Tuning a minibinder against an archaeal ATP--cobalamin adenosyltransferase

The starting design is a three-helix minibinder of 65 residues that rests its first and third helices against its target, ATP--cobalamin adenosyltransferase from Sulfolobales.

Target sequence: MKWFTGTGDSGKTFVPSEGNVWKYDEVVEALGDLDELNSLLGVVSSLYPEVKEILEEVQNDVFSISSEIAGFDMGFSNTEVEKLEKGIAKLDKELPPLNNFVLPGGSLPASFLHLSRAVCRRAERSVVKLYTQGKAKEVHVKYLNRLSSLLFVLALWVNLKTGHNNVVWKGRAHK

Starting design: NKKERRKKQAAKVYRIGQKFIKFLEDEEEREELQEQLDKLVEKLENGEATKKDIVAVIYRILKNI

Predicted complex (target, then binder):
């Protein structure tokens, strides 16, 4: 088994939907952003295994979106978005009312969930660009938009479950 | 049906895999992928191809991007 072969050393790569392209192609950028998101979700699963099942489902969905952008038919549909919405509702039932603006932080896994949310939002921007070019589906954008909401709620839930306080923005006192 | 959908997906994955092989610069890697594609076809002909077999090829291609 070889760990490297020299394929791609010219700065070119093969994307099924696009052919041979430069590695800076907008499709390659979006696929890279989605790959980074999945890597971060793996970090969270390792740090706090109690969320592994939900995050592995998300990682599987993100892989499916990447596959569709690359040109494979994975049957990705609004069903996957609805699963996120149900997950958010379930987590929300366990959370106390949120009366303050929350800053990223708390436990280590919650902090990485906040980071994952930021990376998810960047991946969404890349996928939105592809969508406006007919290279991604509206449902891909919808999923990533909803996923950023799930990751925020999950970060709050992890802090609750691990006995950590959320980081609350106090603002400045007004006269 | 499930069986017919799997056949369509496998055929597409096979065609894309053949194009991907031409991009690969390493002869050993080309031989390994060709062997993987040949096994996929054999399993399809025997009614033994699974979704896992198809996804394995997709994964290999995506990892190269």
């Amino acid at each position: 088994m070889k760990w490297f072969t020299g394929t791609g050393d010219s700065g070119k790569t093969f994307v099924p939907s696009e052919g041979n392209v430069w590695k800076y192609d907008e499709v390659v950028e979006a696929l890279g952003d989605l790959d980074e998101l999945n890597s971060l979700l793996g970090v969270v699963s390792s740090l706090y295994p109690e969320v592994k099942e939900i995050l592995e489902e998300v990682q599987n969905d993100v892989f499916s979106i990447s596959s569709e952008i690359a040109g494979f038919d994975m049957g990705f549909s609004n069903t996957e978005v609805e699963k996120l919405e149900k997950g958010i509702a379930k987590l929300d039932k366990e959370l106390p009312p949120l009366n303050n603006f929350v800053l990223p932080g708390g436990s280590l896994p919650a902090s990485f969930l906040h980071l994952s949310r930021a990376v998810c939002r960047r991946a969404e921007r890349s996928v939105v660009k592809l969508y406006t070019q007919g290279k991604a589906k509206e449902v891909h954008v919808k999923y990533l938009n909803r996923l950023s909401s799930l990751l925020f709620v999950l970060a709050l839930w992890v802090n609750l479950k691990t006995g950590h306080n959320n980081v609350v923005w106090k603002g400045r006192a007004h006269k | 049906n499930k069986k017919e959908r799997r056949k369509k997906q496998a055929a597409k994955v096979y065609r894309i895999g053949q194009k991907f092989i031409k991009f690969l610069e390493d002869e050993e890697e080309r031989e390994e992928l060709q062997e993987q594609l040949d096994k996929l076809v054999e399993k399809l002909e025997n009614g033994e191809a699974t979704k896992k077999d198809i996804v394995a090829v997709i994964y290999r291609i995506l990892k190269n991007i």

The binder's first helix runs past target F14, P16 and the loop from G71 to D73. Its third helix covers target F63 and also reaches F72, while acidic residues around its first loop meet target K2. All structures and effects here are computed predictions, judged at the interface, and none is measured. Each mutant is compared with the best design so far, the parent.

Binder E25 touches target T7, and binder L62 lies against target F63 and S67. True or false: E25->Q/L62->I changes predicted binding very little. True, so the parent stays. Q25 keeps the backbone hydrogen bond to T7, which needs no particular side chain, and I62 remains a hydrophobic partner for F63 while trading S67 for F72.

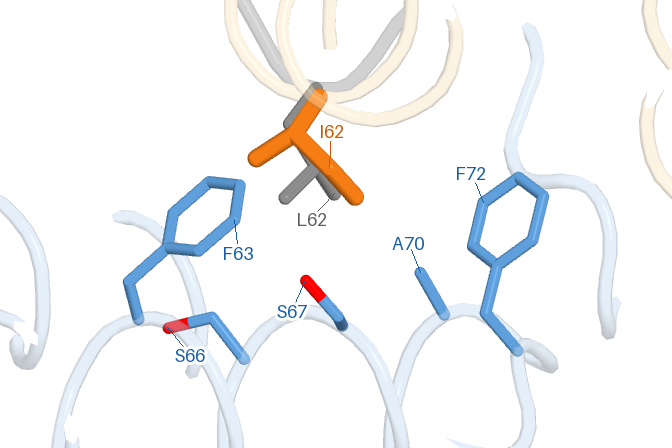
L62->I near target F63, S67 and F72, with the old side chain gray, the new one orange and target residues blue. Only one of the repeated predictions is pictured each time, with dashes for its possible hydrogen bonds; some don't hold up in repeat predictions, and the text doesn't count them.

Binder L24 only grazes target T7, while I58 rests on target F72. Is L24->I/I58->T predicted to make the binder less sticky? Yes, and it is dropped. The mutant has no reliable modelled placement, so its contacts can't be read. A small polar threonine may serve F72 poorly, though either mutation could be responsible.

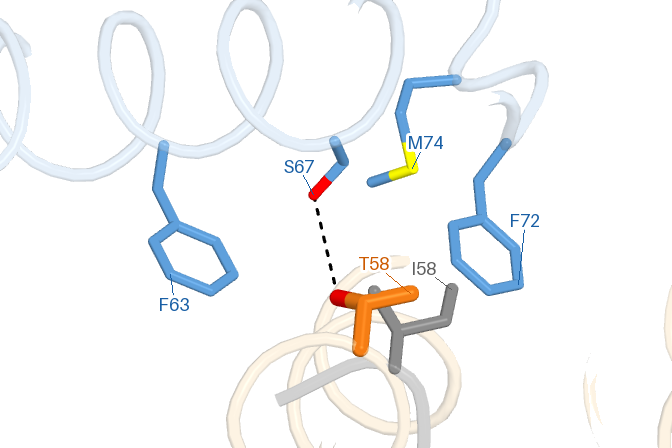
I58->T near target F63, S67, F72 and M74.

Binder F23 spreads across target T7, K12, T13 and F14, and L62 meets target F63 and S67. Does F23->S/L62->T improve predicted binding, or is it a liability? It's a liability, and the parent stays. Again the docking is uncertain. Both mutations shrink a hydrophobic side chain to a polar one, plausibly leaving too little surface to bury.

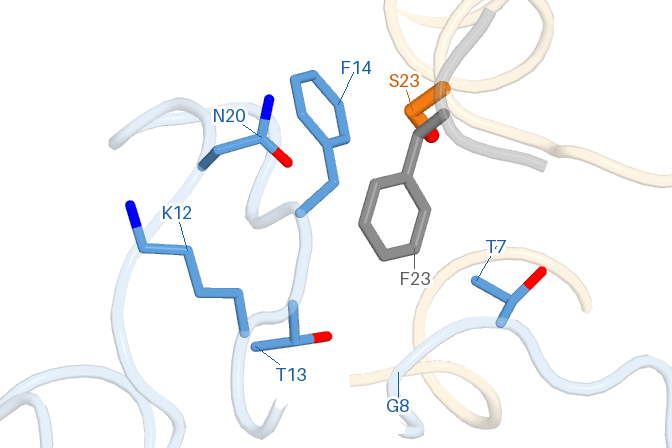
F23->S near target T7, K12, T13 and F14.

Binder I16 sits against target P16 and F72, while K51 has no steady partner. Would one expect I16->T/K51->R to bind less well than the parent? No, better binding is predicted, and this becomes the parent. T16 keeps both neighbors and hydrogen-bonds to the backbone of target G71, as binder K12 lets go of it. R51 reaches target N60, and binder I58 picks up target M74. Either mutation could supply the gain.

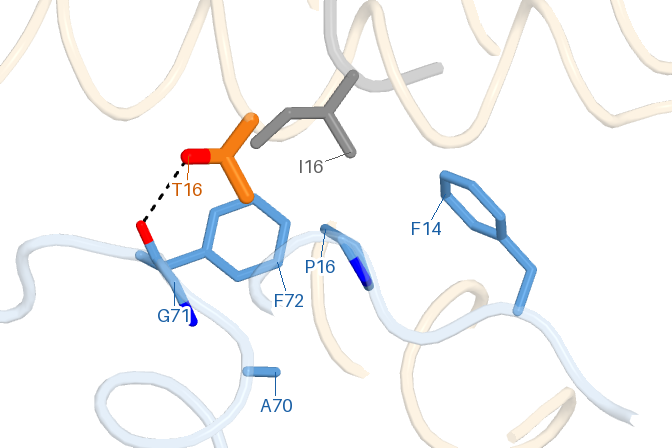
I16->T near target P16, G71 and F72.

In this parent, binder F23 touches target T7 and F14, and Y59 leans on target F63. Does F23->H/Y59->D gain or lose affinity? It gains predicted affinity, and both mutations carry forward. H23 still meets F14 but leaves T7, and D59 stays beside F63. The contacts don't explain the improvement, although histidine does preserve a flat ring next to F14.

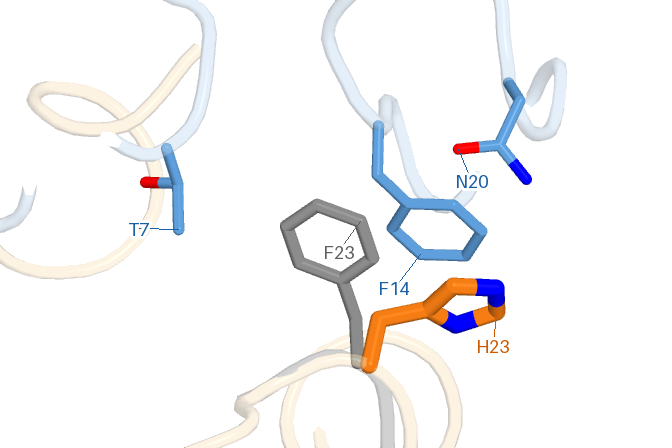
F23->H near target T7, F14 and N20.

Binder K19 lies along target F14 and P16, and L62 now touches target F63, S66 and S67. Does K19->Q/L62->I leave the target more firmly bound? No, far less firmly in the prediction, so it is discarded. Q19 loses P16, I62 loses F63, and binder R5 and Q9 release target D73. Since L62->I was tolerated earlier, suspicion falls on losing the lysine, but the parent has changed and isoleucine may fit differently now.

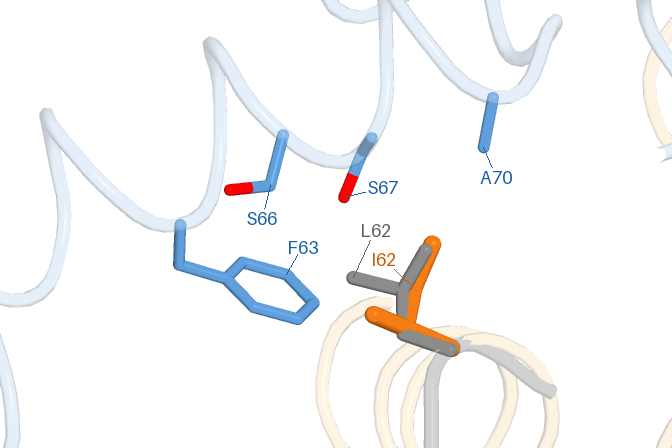
L62->I near target F63, S66, S67 and A70.

Binder Q9 hydrogen-bonds to the backbone of target D73, and F20 rests against target F14. True or false: Q9->K/F20->D makes little difference to predicted binding. False: it deteriorates sharply, and the parent stays. No dependable arrangement of the complex emerges. Putting a charged aspartate against the F14 ring is a likely cost, though K9 may contribute.

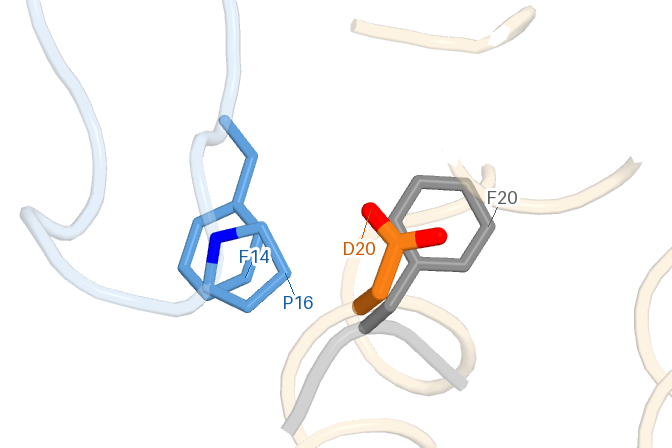
F20->D near target F14 and P16.

Binder Q9 holds target D73, while G17 scarcely reaches target F72. Is Q9->Y/G17->A expected to be less sticky? No, it is predicted to be stickier and becomes the parent. Y9 keeps the backbone hydrogen bond and lies against D73, whose salt bridge passes from binder R5 to binder K12. A17 now touches F72, while binder V13 leaves it. Alanine also favors a helix more than glycine does, so both mutations may help.

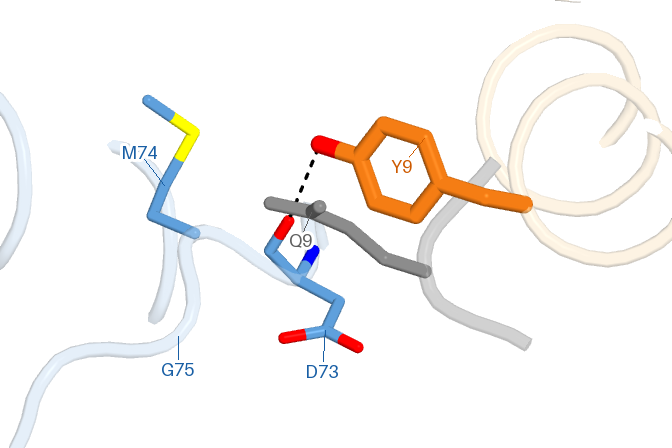
Q9->Y near target D73, M74 and G75.

Binder F20 contacts target F14, and V55 contacts target F63. Is F20->M/V55->E a help or a liability? Neither: predicted binding is about level, and the parent stays. M20 touches F14 and also P16, suggesting that a flexible hydrophobic chain can stand in for the ring. E55 still meets F63, while binder R51 shifts its hydrogen bond from the backbone of target N60 to that of M74.

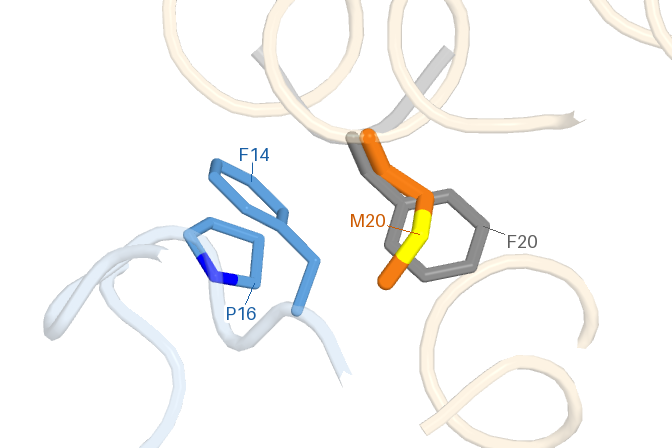
F20->M near target F14 and P16.

Binder K12 forms a salt bridge with target D73, and T16 nestles among target P16, G71 and F72. Would one anticipate weaker binding from K12->Y/T16->D? Yes, the prediction is much weaker, and the mutant is set aside. Y12 finds no steady partner, and D16 loses G71. Removing a positive charge while adding a negative one near D73 probably hurts, as may burying aspartate between two nonpolar rings.

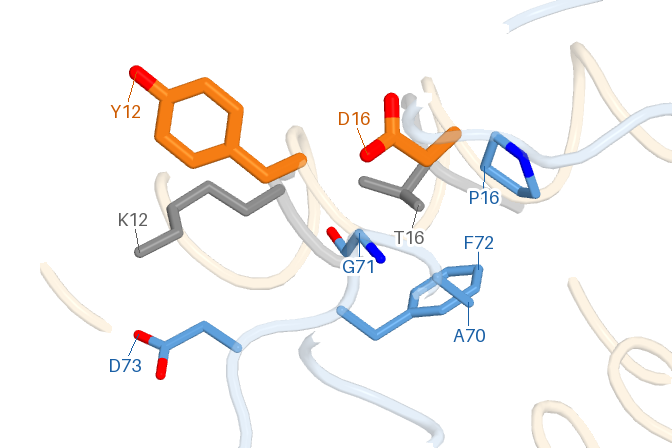
K12->Y and T16->D near target P16, G71, F72 and D73.

Binder K19 runs alongside target F14, while D26 touches target T5 and pairs with the charge of target K2. Does K19->V/D26->L gain or lose affinity? It loses a great deal of predicted affinity and isn't kept. V19 still touches F14, but L26 retains only T5. The broken salt bridge is an obvious suspect, yet both mutants that replace K19 have fared badly, so the lysine may matter too.

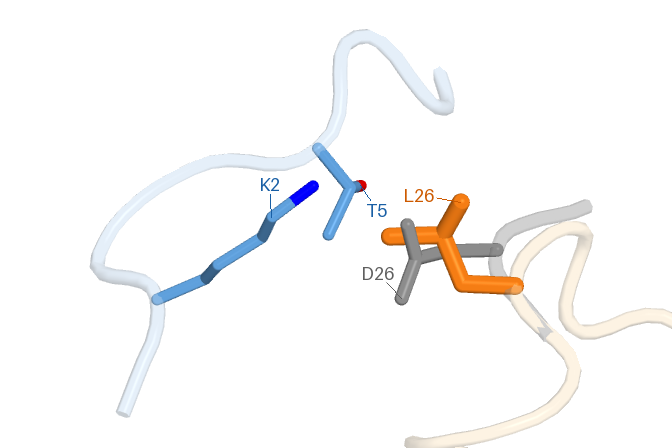
D26->L near target K2 and T5.

Binder T16 touches target P16, G71 and F72, and I58 sits among target F63, S67, F72 and M74. Is the target held more firmly with T16->E/I58->W? No, the modelled hold is far weaker, and the parent remains. E16 keeps only F72, W58 loses S67, and binder A17 slips off F72. Tryptophan may be too bulky for this spot, and an acid at position 16 again accompanies a large loss.

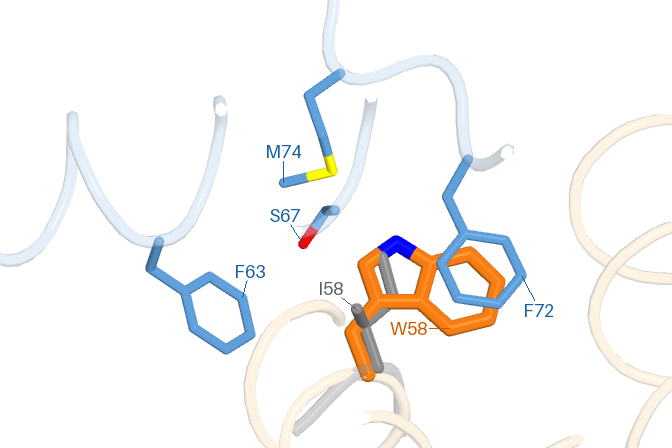
I58->W near target F63, S67, F72 and M74.

Binder Y14 has no lasting target contact, while V55 touches target F63. True or false: Y14->R/V55->E leaves predicted binding much as it was. True, and the parent stays. R14 also finds no partner. E55 remains against F63, perhaps through the nonpolar stem of its side chain, and binder R51 again switches to target M74.

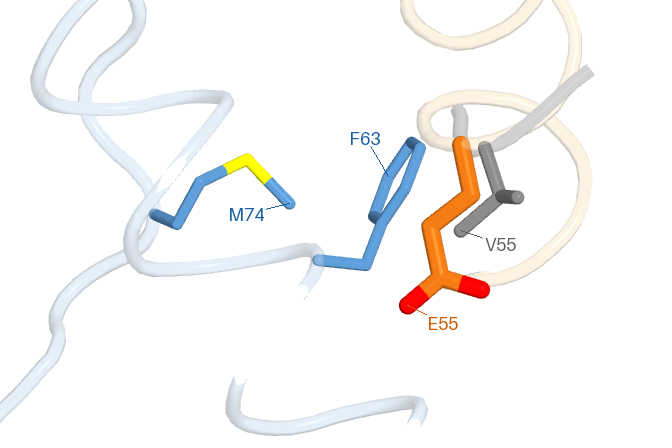
V55->E near target F63 and M74.

Neither K8 nor N46 of the binder steadily touches the target. Does K8->R/N46->E make it less sticky? No, it is predicted to be about equally sticky, so nothing carries forward. The new side chains also stay clear of the target, which likely explains the indifference.

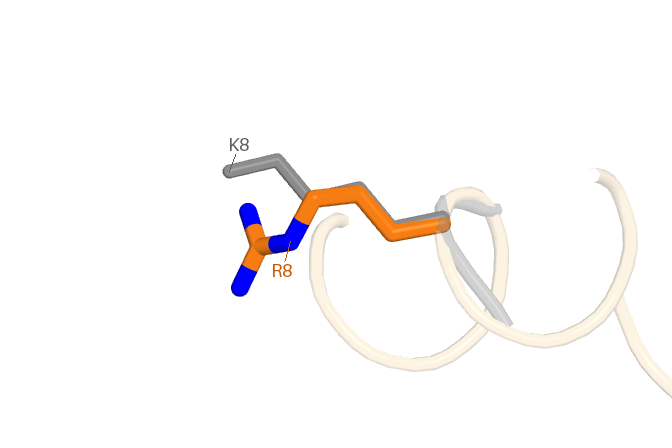
K8->R, with no target residue close enough to draw.

Binder Q36 sits away from the interface, and V55 borders target F63. Does Q36->M/V55->E improve binding or harm it? The predicted effect is neutral, and the parent is retained. M36 makes no steady contact, E55 keeps F63, and binder R51 once more trades target N60 for M74, apparently an even exchange.

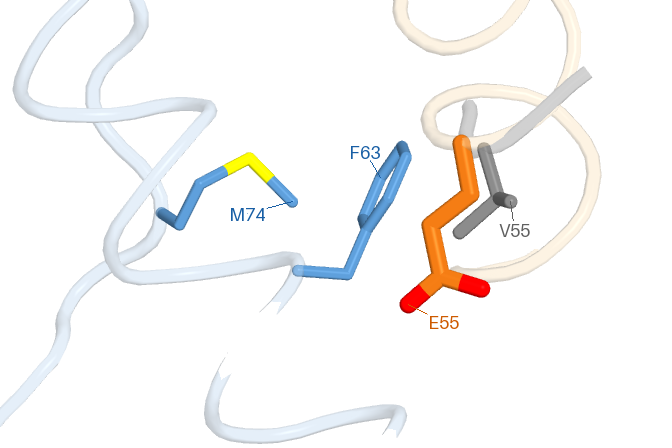
V55->E near target F63 and M74.

Binder K12 both leans on target D73 and pairs with its charge, while V55 meets target F63. Would one expect K12->R/V55->E to bind less well? No, comparable binding is predicted, and the parent stays. E55 behaves as before. R12 loses the close packing but keeps the salt bridge, suggesting that positive charge is what counts here.

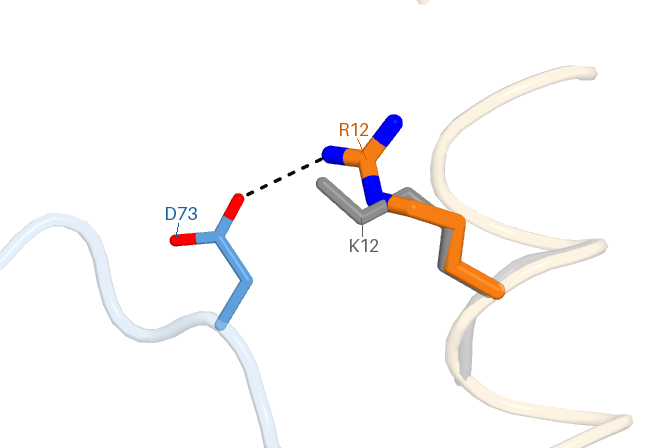
K12->R near target D73.

The best design overall carries Q9->Y/I16->T/G17->A/F23->H/K51->R/Y59->D. It is predicted to bind far better than the start, with a confidently modelled interface.

Final design: NKKERRKKYAAKVYRTAQKFIKHLEDEEEREELQEQLDKLVEKLENGEATRKDIVAVIDRILKNI

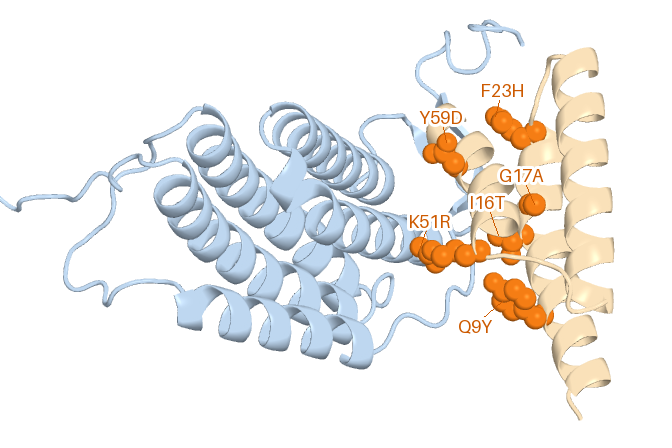
The whole final complex, with the target pale blue, the binder pale orange and side chains that differ from the start as orange spheres.

So what does this target want? The predictions favor covering its F63, F72 and M74 with medium-sized hydrophobic side chains, supplied by binder I54, I58, I61 and L62, with A17 tucked beside F72. Target F14 is best served by phenylalanine or methionine at binder position 20, flanked by K19 and H23. Position 16 does well with a small, uncharged threonine.

Around that center, the predictions favor matched polar partners: Y9 and a lysine or arginine at position 12 for target D73, the acids D26 and E28 for target K2, and R51 for target N60 and S64. Binder positions 55 and 59 accept acids despite bordering F63, and positions 8, 14, 36 and 46 tolerate the changes tried.

The things to avoid are acids at binder positions 16 and 20, threonine or tryptophan at 58, small polar residues at 23 and 62, and removing the charges at 12, 19 or 26. Each warning comes from mutations made in pairs, so the blame on any single position remains an inference.